User: A leucine on a long helix sits at the centre of a site on Pcc1, a transcription factor from Oxymonadida. How does a nanobody fit around it?
The target, possibly a single domain, is: MEITCDISVDTKNNEDAVILQRALSVDPDLFPQQSSRLLTTNNNQLLIHFRAISAKNLRVNVSGFMDLLALSLQALALADKMQ
The starting nanobody is: QVQLVESGGGLVQAGGSLRLSCAASGRTDSIFIMGWFRQAPGKEREFVAAIGWRDGSTYYADSVKGRFTISRDNAKNTVYLQMNSLKPEDTAVYYCAAFPIVYTNGYKNLGVYWGQGTQVTVSS

In silico complex, binder last:
């Protein structure tokens, strides 16, 4: 049985959605049979589809991703401030 | 490319202190965020602390607030994690991470780079 979660993140513009999709897709799923994620974009949205074999594996994968996303967004915000 | 090397890990008794260092090399002028994550055996990697490389802003996981302090030395391209009041649950491999932004053909690109990790073991 597979448990899924879909998250949509609104970004400032399409460029940021694409930047995040590329950068965060490089971090591979270490245990793809237990959990995985797929990132896509739609206009100024980053879309993340999570798959997991259990609620615990789902929560852990989502939490780890959200930590990386938060720091990535902060880096983009700081870069925009400097330009 | 950015390369990250952690140091300062070791074995310490509960209640003790350690200071971790992470030296960055390569395209360090493009780094905007540096931080620390940790991974205990059998667990996923979790966020510990981060610092805005240029503005000095700091962020901490709730589990370490008040005990850990992140700081930077921009002249040495190094970030530090001062860990006080250590607990056995702080035992993990600690990884340094960097978030550079590079402009290529007028488009910005975000990178995420990791060090190889340094072991911290807190005995009870």

Model: That leucine is Leu71, enclosed by the binder's Ile33, Phe37, Phe47, Ala50 and Phe99. Numbering is sequential along each chain, with no antibody scheme. All structures and outcomes here are computed, so experiments might show different effects on binding.

User: What does F32Y+V102F do?

Model: The modelled interface improves, making this the best design so far. In CDR1, Tyr32 covers the same target residues as phenylalanine: Ala75, Leu78, Ala79 and Met82. Position 102 in CDR3 has no steady contact either way, so the contacts leave the gain unexplained.

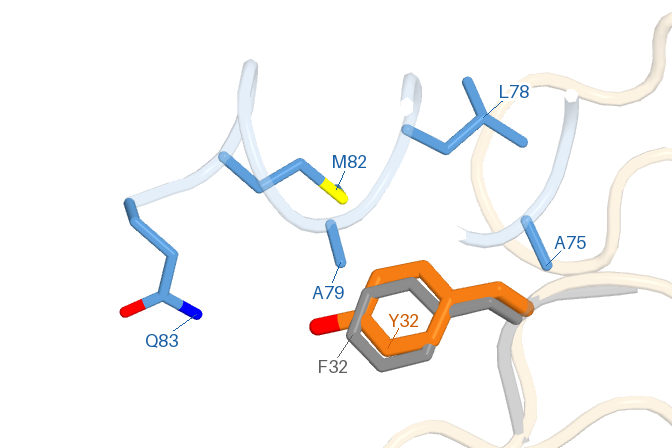
F32Y beside target Ala75, Leu78, Ala79 and Met82, with the old side chain gray, the new one orange and target residues blue. The close-ups each come from a single predicted structure, whose polar contacts are dashed; some don't hold up in repeat predictions, and the text doesn't count them.

User: And F99H+V112I on top of that?

Model: This mutant underperforms badly in silico. In CDR3, Ile112 rests more fully on target Ala23 and Leu24 than valine does, and reaches Leu68. His99, however, loses phenylalanine's contact with Leu68 and puts a polar ring against Leu71, a possible cause.

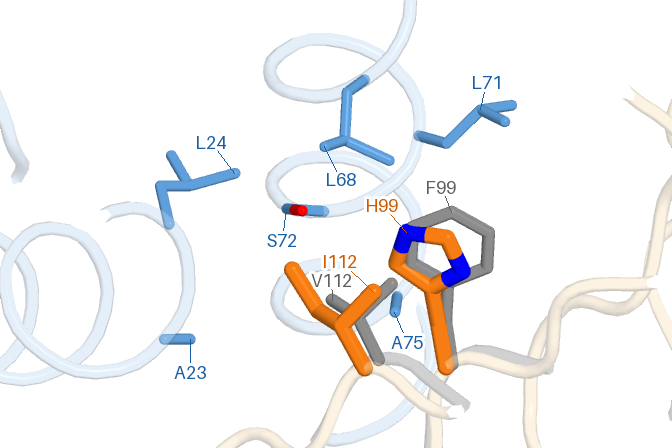
F99H and V112I near target Ala23, Leu24, Leu68 and Leu71.

User: How about I33N+F99I+Y103F?

Model: The modelled interface deteriorates. CDR1's Ile33 lies against target Leu71, Gln74, Ala75 and Leu78, whereas asparagine offers only a hydrogen bond to the Leu71 backbone. Ile99 falls short of Leu68. Phe103 adds contact with Ala79, apparently too little compensation.

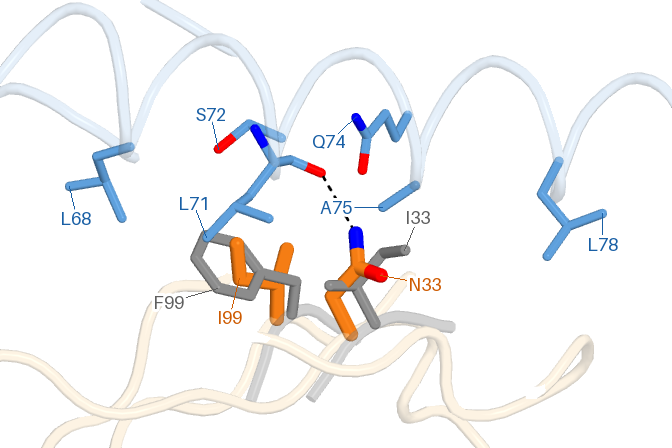
F99I and I33N around target Leu68, Leu71, Gln74 and Leu78.

User: What comes of Y32L+I101V+V112A?

Model: It underperforms in silico. All three side chains shrink: Leu32 gives up target Met82, Val101 in CDR3 gives up Leu76, and Ala112 loses an already faint contact. Thinner hydrophobic coverage may be responsible.

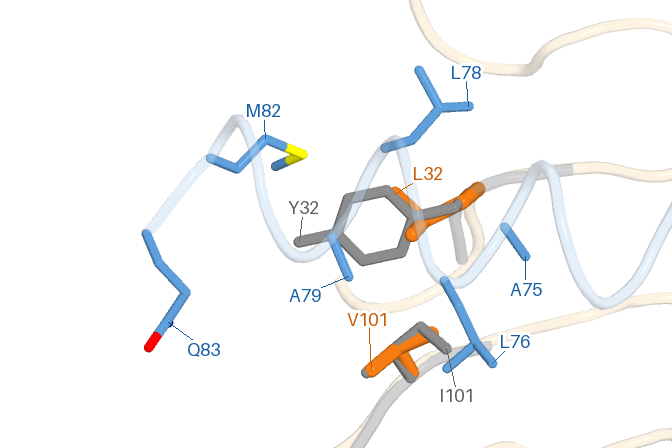
Y32L and I101V with target Ala75, Leu76, Ala79 and Met82.

User: Next, Y59F+I101R+L110D?

Model: The modelled interface deteriorates sharply, and no reliable pose emerges. Charges replace Ile101, which covers target Ala75, Leu76 and Ala79, and CDR3's Leu110, which covers Ala23 and Ser72. Burying charge there is probably costly. Phe59 in CDR2 also lacks the hydroxyl for tyrosine's hydrogen bond to Gln74.

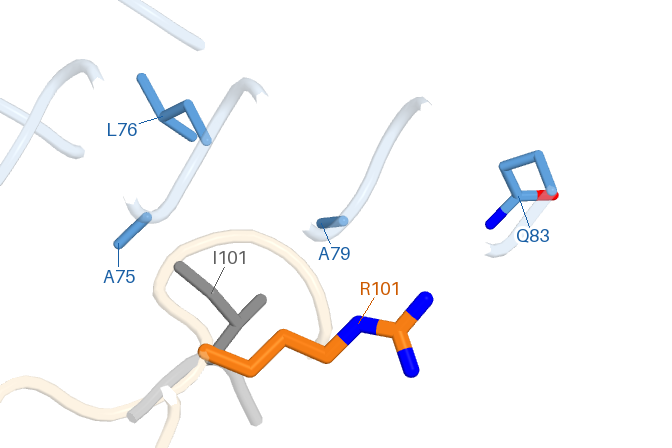
I101R near target Ala75, Leu76 and Ala79.

User: What about R54K+I101V?

Model: This pair outperforms in silico and is carried forward. CDR2's Lys54 lies on target Met82 as arginine does, and here Val101 retains Ala75, Leu76 and Ala79. The unchanged contacts do not account for the gain, but they show that valine can fill this spot.

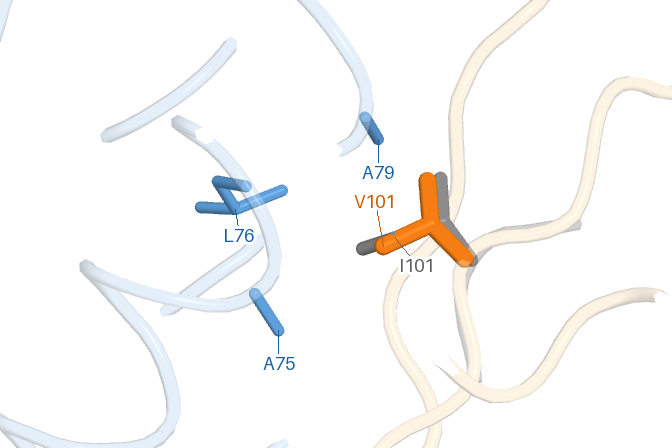
I101V against target Ala75, Leu76 and Ala79.

User: How does Y103Q+N109Y+V112Y fare?

Model: It underperforms the best design so far in silico. Within CDR3, Tyr112 gains packing and a hydrogen bond to target Ser72, but positions 103 and 109 lose their hydrogen bonds to Gln83 and Arg22. The binder's Lys108 also parts from target Asp16 and Leu76, so the bulk may disturb the loop.

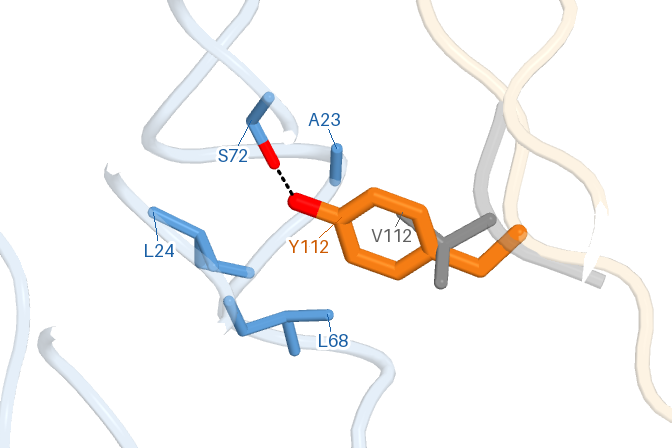
V112Y among target Ala23, Leu24, Leu68 and Ser72.

User: And F99W+Y103G?

Model: The modelled interface deteriorates. Trp99 keeps phenylalanine's partners, adds target Ala75 and hydrogen-bonds to Ser72. Yet Gly103 abandons Gln83, and the binder's Arg45 loses its salt bridge to target Asp27. Either edit could be the cause.

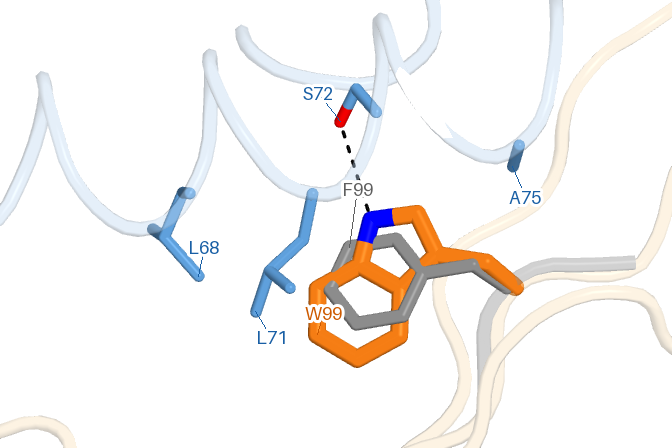
F99W with target Leu68, Leu71, Ser72 and Ala75.

User: What happens with D55E+L110K?

Model: In silico it underperforms severely, leaving no trustworthy pose. CDR2's Asp55 only grazes target Leu78, so suspicion falls on Lys110, which brings a charge to leucine's place on Ala23 and Ser72. Both charges tried there accompany loss of the pose, though neither comes alone.

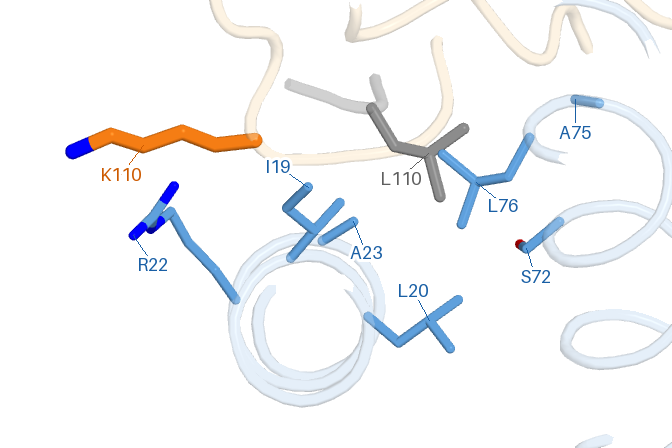
L110K, laid onto the earlier design's pose, near target Ile19, Ala23 and Ser72.

User: What does K54F+K108N give?

Model: A large deterioration of the modelled interface, with a shifted pose. Lys108 forms salt bridges with target Asp16 and Asp80 while its carbon chain lies along Ile19 and Leu76. Short, neutral asparagine does neither, plausibly removing an anchor. Phe54 also loses touch with Met82.

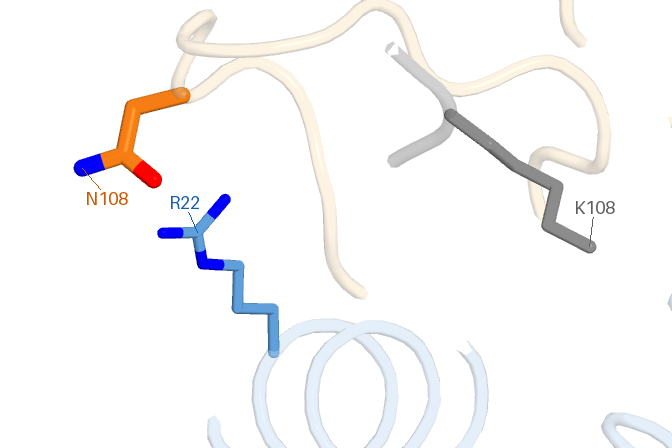
K108N near target Arg22, with the old binder laid onto the new pose.

User: How about G52N+Y59R+P100V?

Model: The modelled interface improves, and this becomes the best design so far. CDR2's Asn52 reaches target Leu78, where glycine has no steady contact. Arg59 gives up the hydrogen bond to Gln74 and merely brushes Ala70 and Leu71, while position 100 in CDR3 stays off the target. The new packing may help, but no edit is isolated.

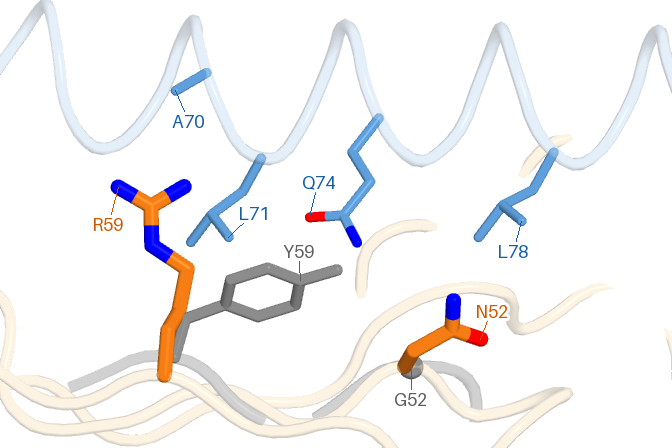
Y59R and G52N near target Ala70, Leu71, Gln74 and Leu78.

User: And K54R+N109L+G111K?

Model: The modelled interface holds about level, so these edits are not kept. Position 54 stays on target Met82, Leu109 skims Ile19 much as asparagine does, and position 111 makes no steady contact. Binder Tyr103 gains backbone hydrogen bonds to target Ala79 and Asp80, without net benefit.

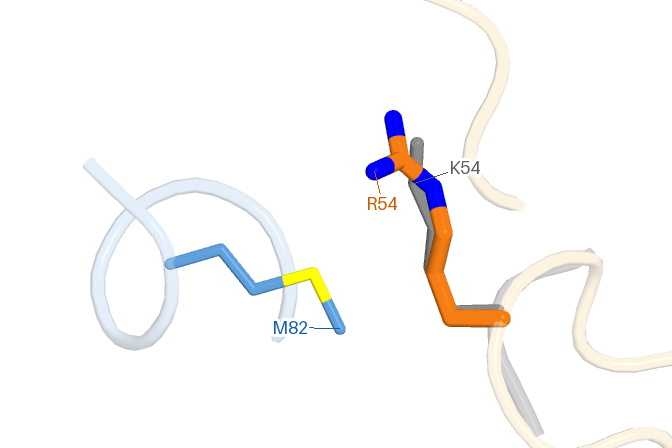
K54R beside target Met82.

User: What is the effect of K108G+L110T?

Model: This mutant underperforms by a wide margin in silico. Gly108 forfeits the salt bridges to target Asp16 and Asp80, and Thr110 keeps Ile19 but loses Ala23 and Ser72. Binder Arg45 also separates from target Asp27. This part of CDR3 seems to need longer side chains.

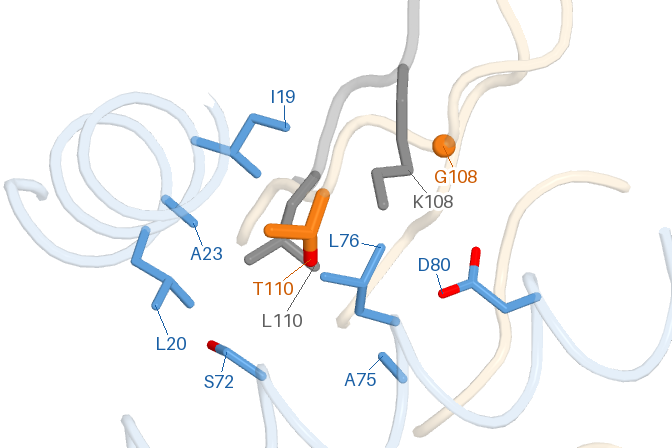
L110T and K108G with target Ile19, Ala23, Ser72 and Asp80.

User: Then Y32V+V101I?

Model: The modelled interface deteriorates. Ile101 touches the same target residues as valine, while Val32 keeps only Ala75, losing tyrosine's hold on Leu78, Ala79 and Met82. That lost reach is the likelier explanation.

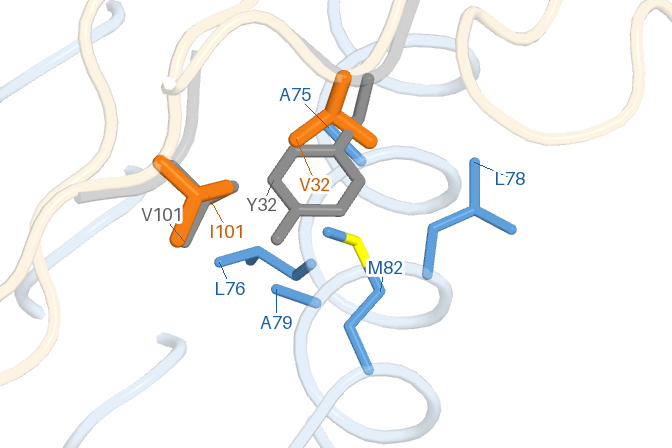
Y32V and V101I along target Ala75, Leu76, Leu78, Ala79 and Met82.

User: How does F99Y+V101S do?

Model: It underperforms drastically in silico, with no dependable pose. Each edit introduces a hydroxyl where a nonpolar side chain meets the target helix: position 99 at Leu68 and Leu71, position 101 at Ala75, Leu76 and Ala79. Those groups may shed water without finding partners.

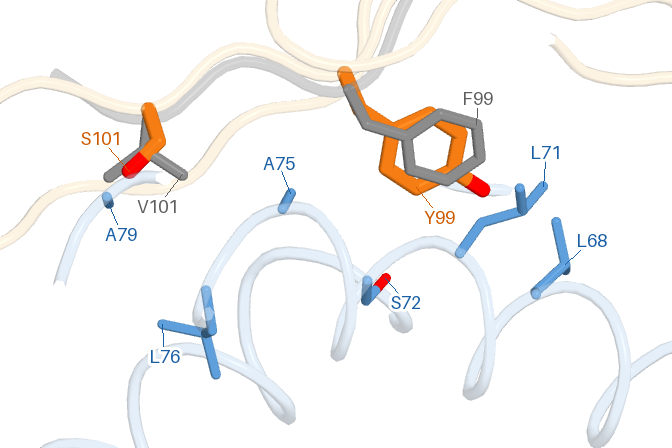
F99Y and V101S near target Leu68, Leu71, Leu76 and Ala79.

User: What about Y32R+F99H+Y103H?

Model: The modelled interface deteriorates greatly. Arg32 keeps tyrosine's partners but carries charge onto a nonpolar patch. His99 hydrogen-bonds to target Ser72 yet again misses Leu68, and His103 only grazes Gln83. Both mutants containing His99 fare very poorly, which casts suspicion on it.

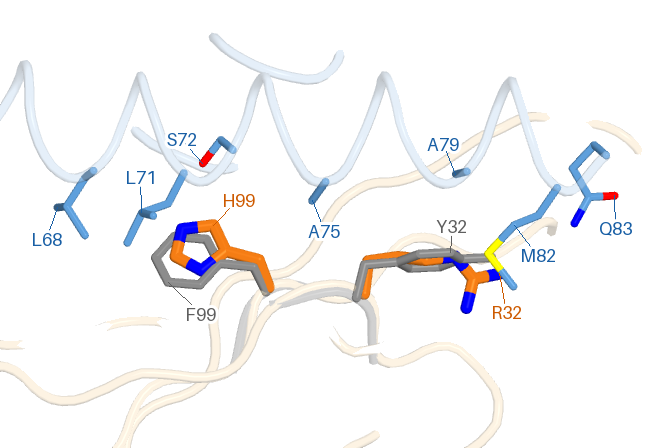
Y32R and F99H with target Leu68, Ser72, Ala79 and Met82.

User: And I33T+K54R?

Model: In silico, this pair underperforms. Thr33 keeps target Leu71 but loses Gln74, Ala75 and Leu78, and the neighbouring binder Tyr32 slips off Met82. Arg54 preserves lysine's contact, so the smaller, more polar threonine is the stronger suspect.

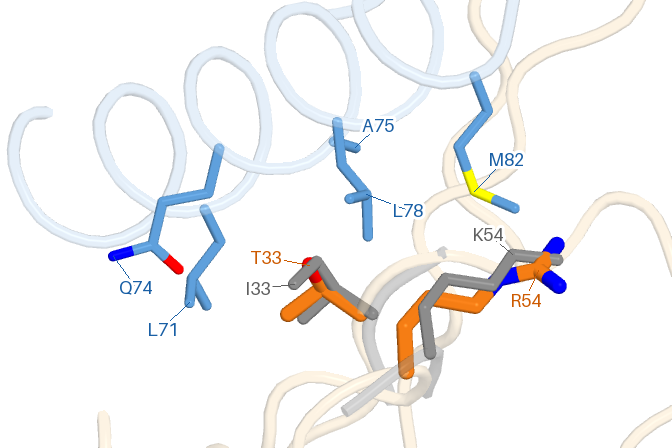
I33T and K54R near target Leu71, Gln74, Leu78 and Met82.

User: What does N52Y+F99L do?

Model: The modelled interface deteriorates. Tyr52 keeps target Leu78 and adds a hydrogen bond to Gln74, but Leu99 cannot match phenylalanine's reach to Leu68. Binder Arg45 also ends up near the like-charged target Arg37. These costs may outweigh the new bond.

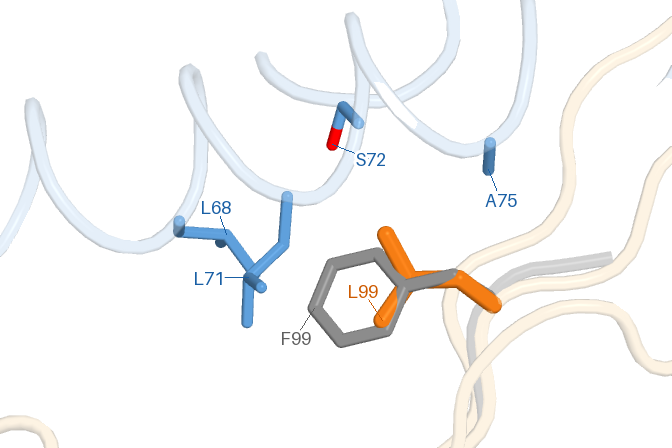
F99L beside target Leu68, Leu71 and Ser72.

User: Which design is best overall?

Model: The one combining F32Y+G52N+R54K+Y59R+P100V+I101V+V102F. It far outperforms the start in silico, with a confidently predicted interface.
Its sequence is: QVQLVESGGGLVQAGGSLRLSCAASGRTDSIYIMGWFRQAPGKEREFVAAINWKDGSTRYADSVKGRFTISRDNAKNTVYLQMNSLKPEDTAVYYCAAFVVFYTNGYKNLGVYWGQGTQVTVSS

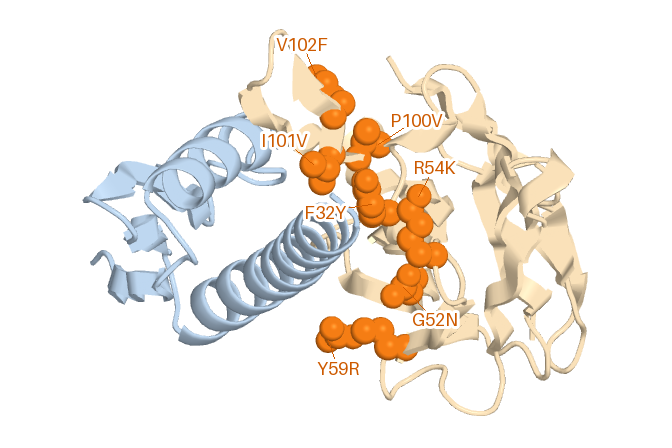
The final complex, with the target pale blue, the binder pale orange and side chains that differ from the start as orange spheres.

User: So what does this target want from a binder?

Model: The predictions favor broad hydrophobic coverage of the helix around target Leu71. On the binder, that means phenylalanine at 99, isoleucine at 33, an aromatic ring at 32, valine or isoleucine at 101 and leucine at 110. Framework residues Phe37, Phe47 and Trp114 complete the cover over target Leu68 and Leu71.

Around that core, they favor binder Lys108 bridging target Asp16 and Asp80, Arg45 pairing with target Asp27, Tyr103 meeting target Gln83, and lysine or arginine at 54 lying on target Met82.

Since edits come in groups, individual roles remain inferences. Still, the predictions argue against charged or polar replacements in the core, shortening positions 32, 33 or 108, and trading established hydrophobic packing for an extra hydrogen bond.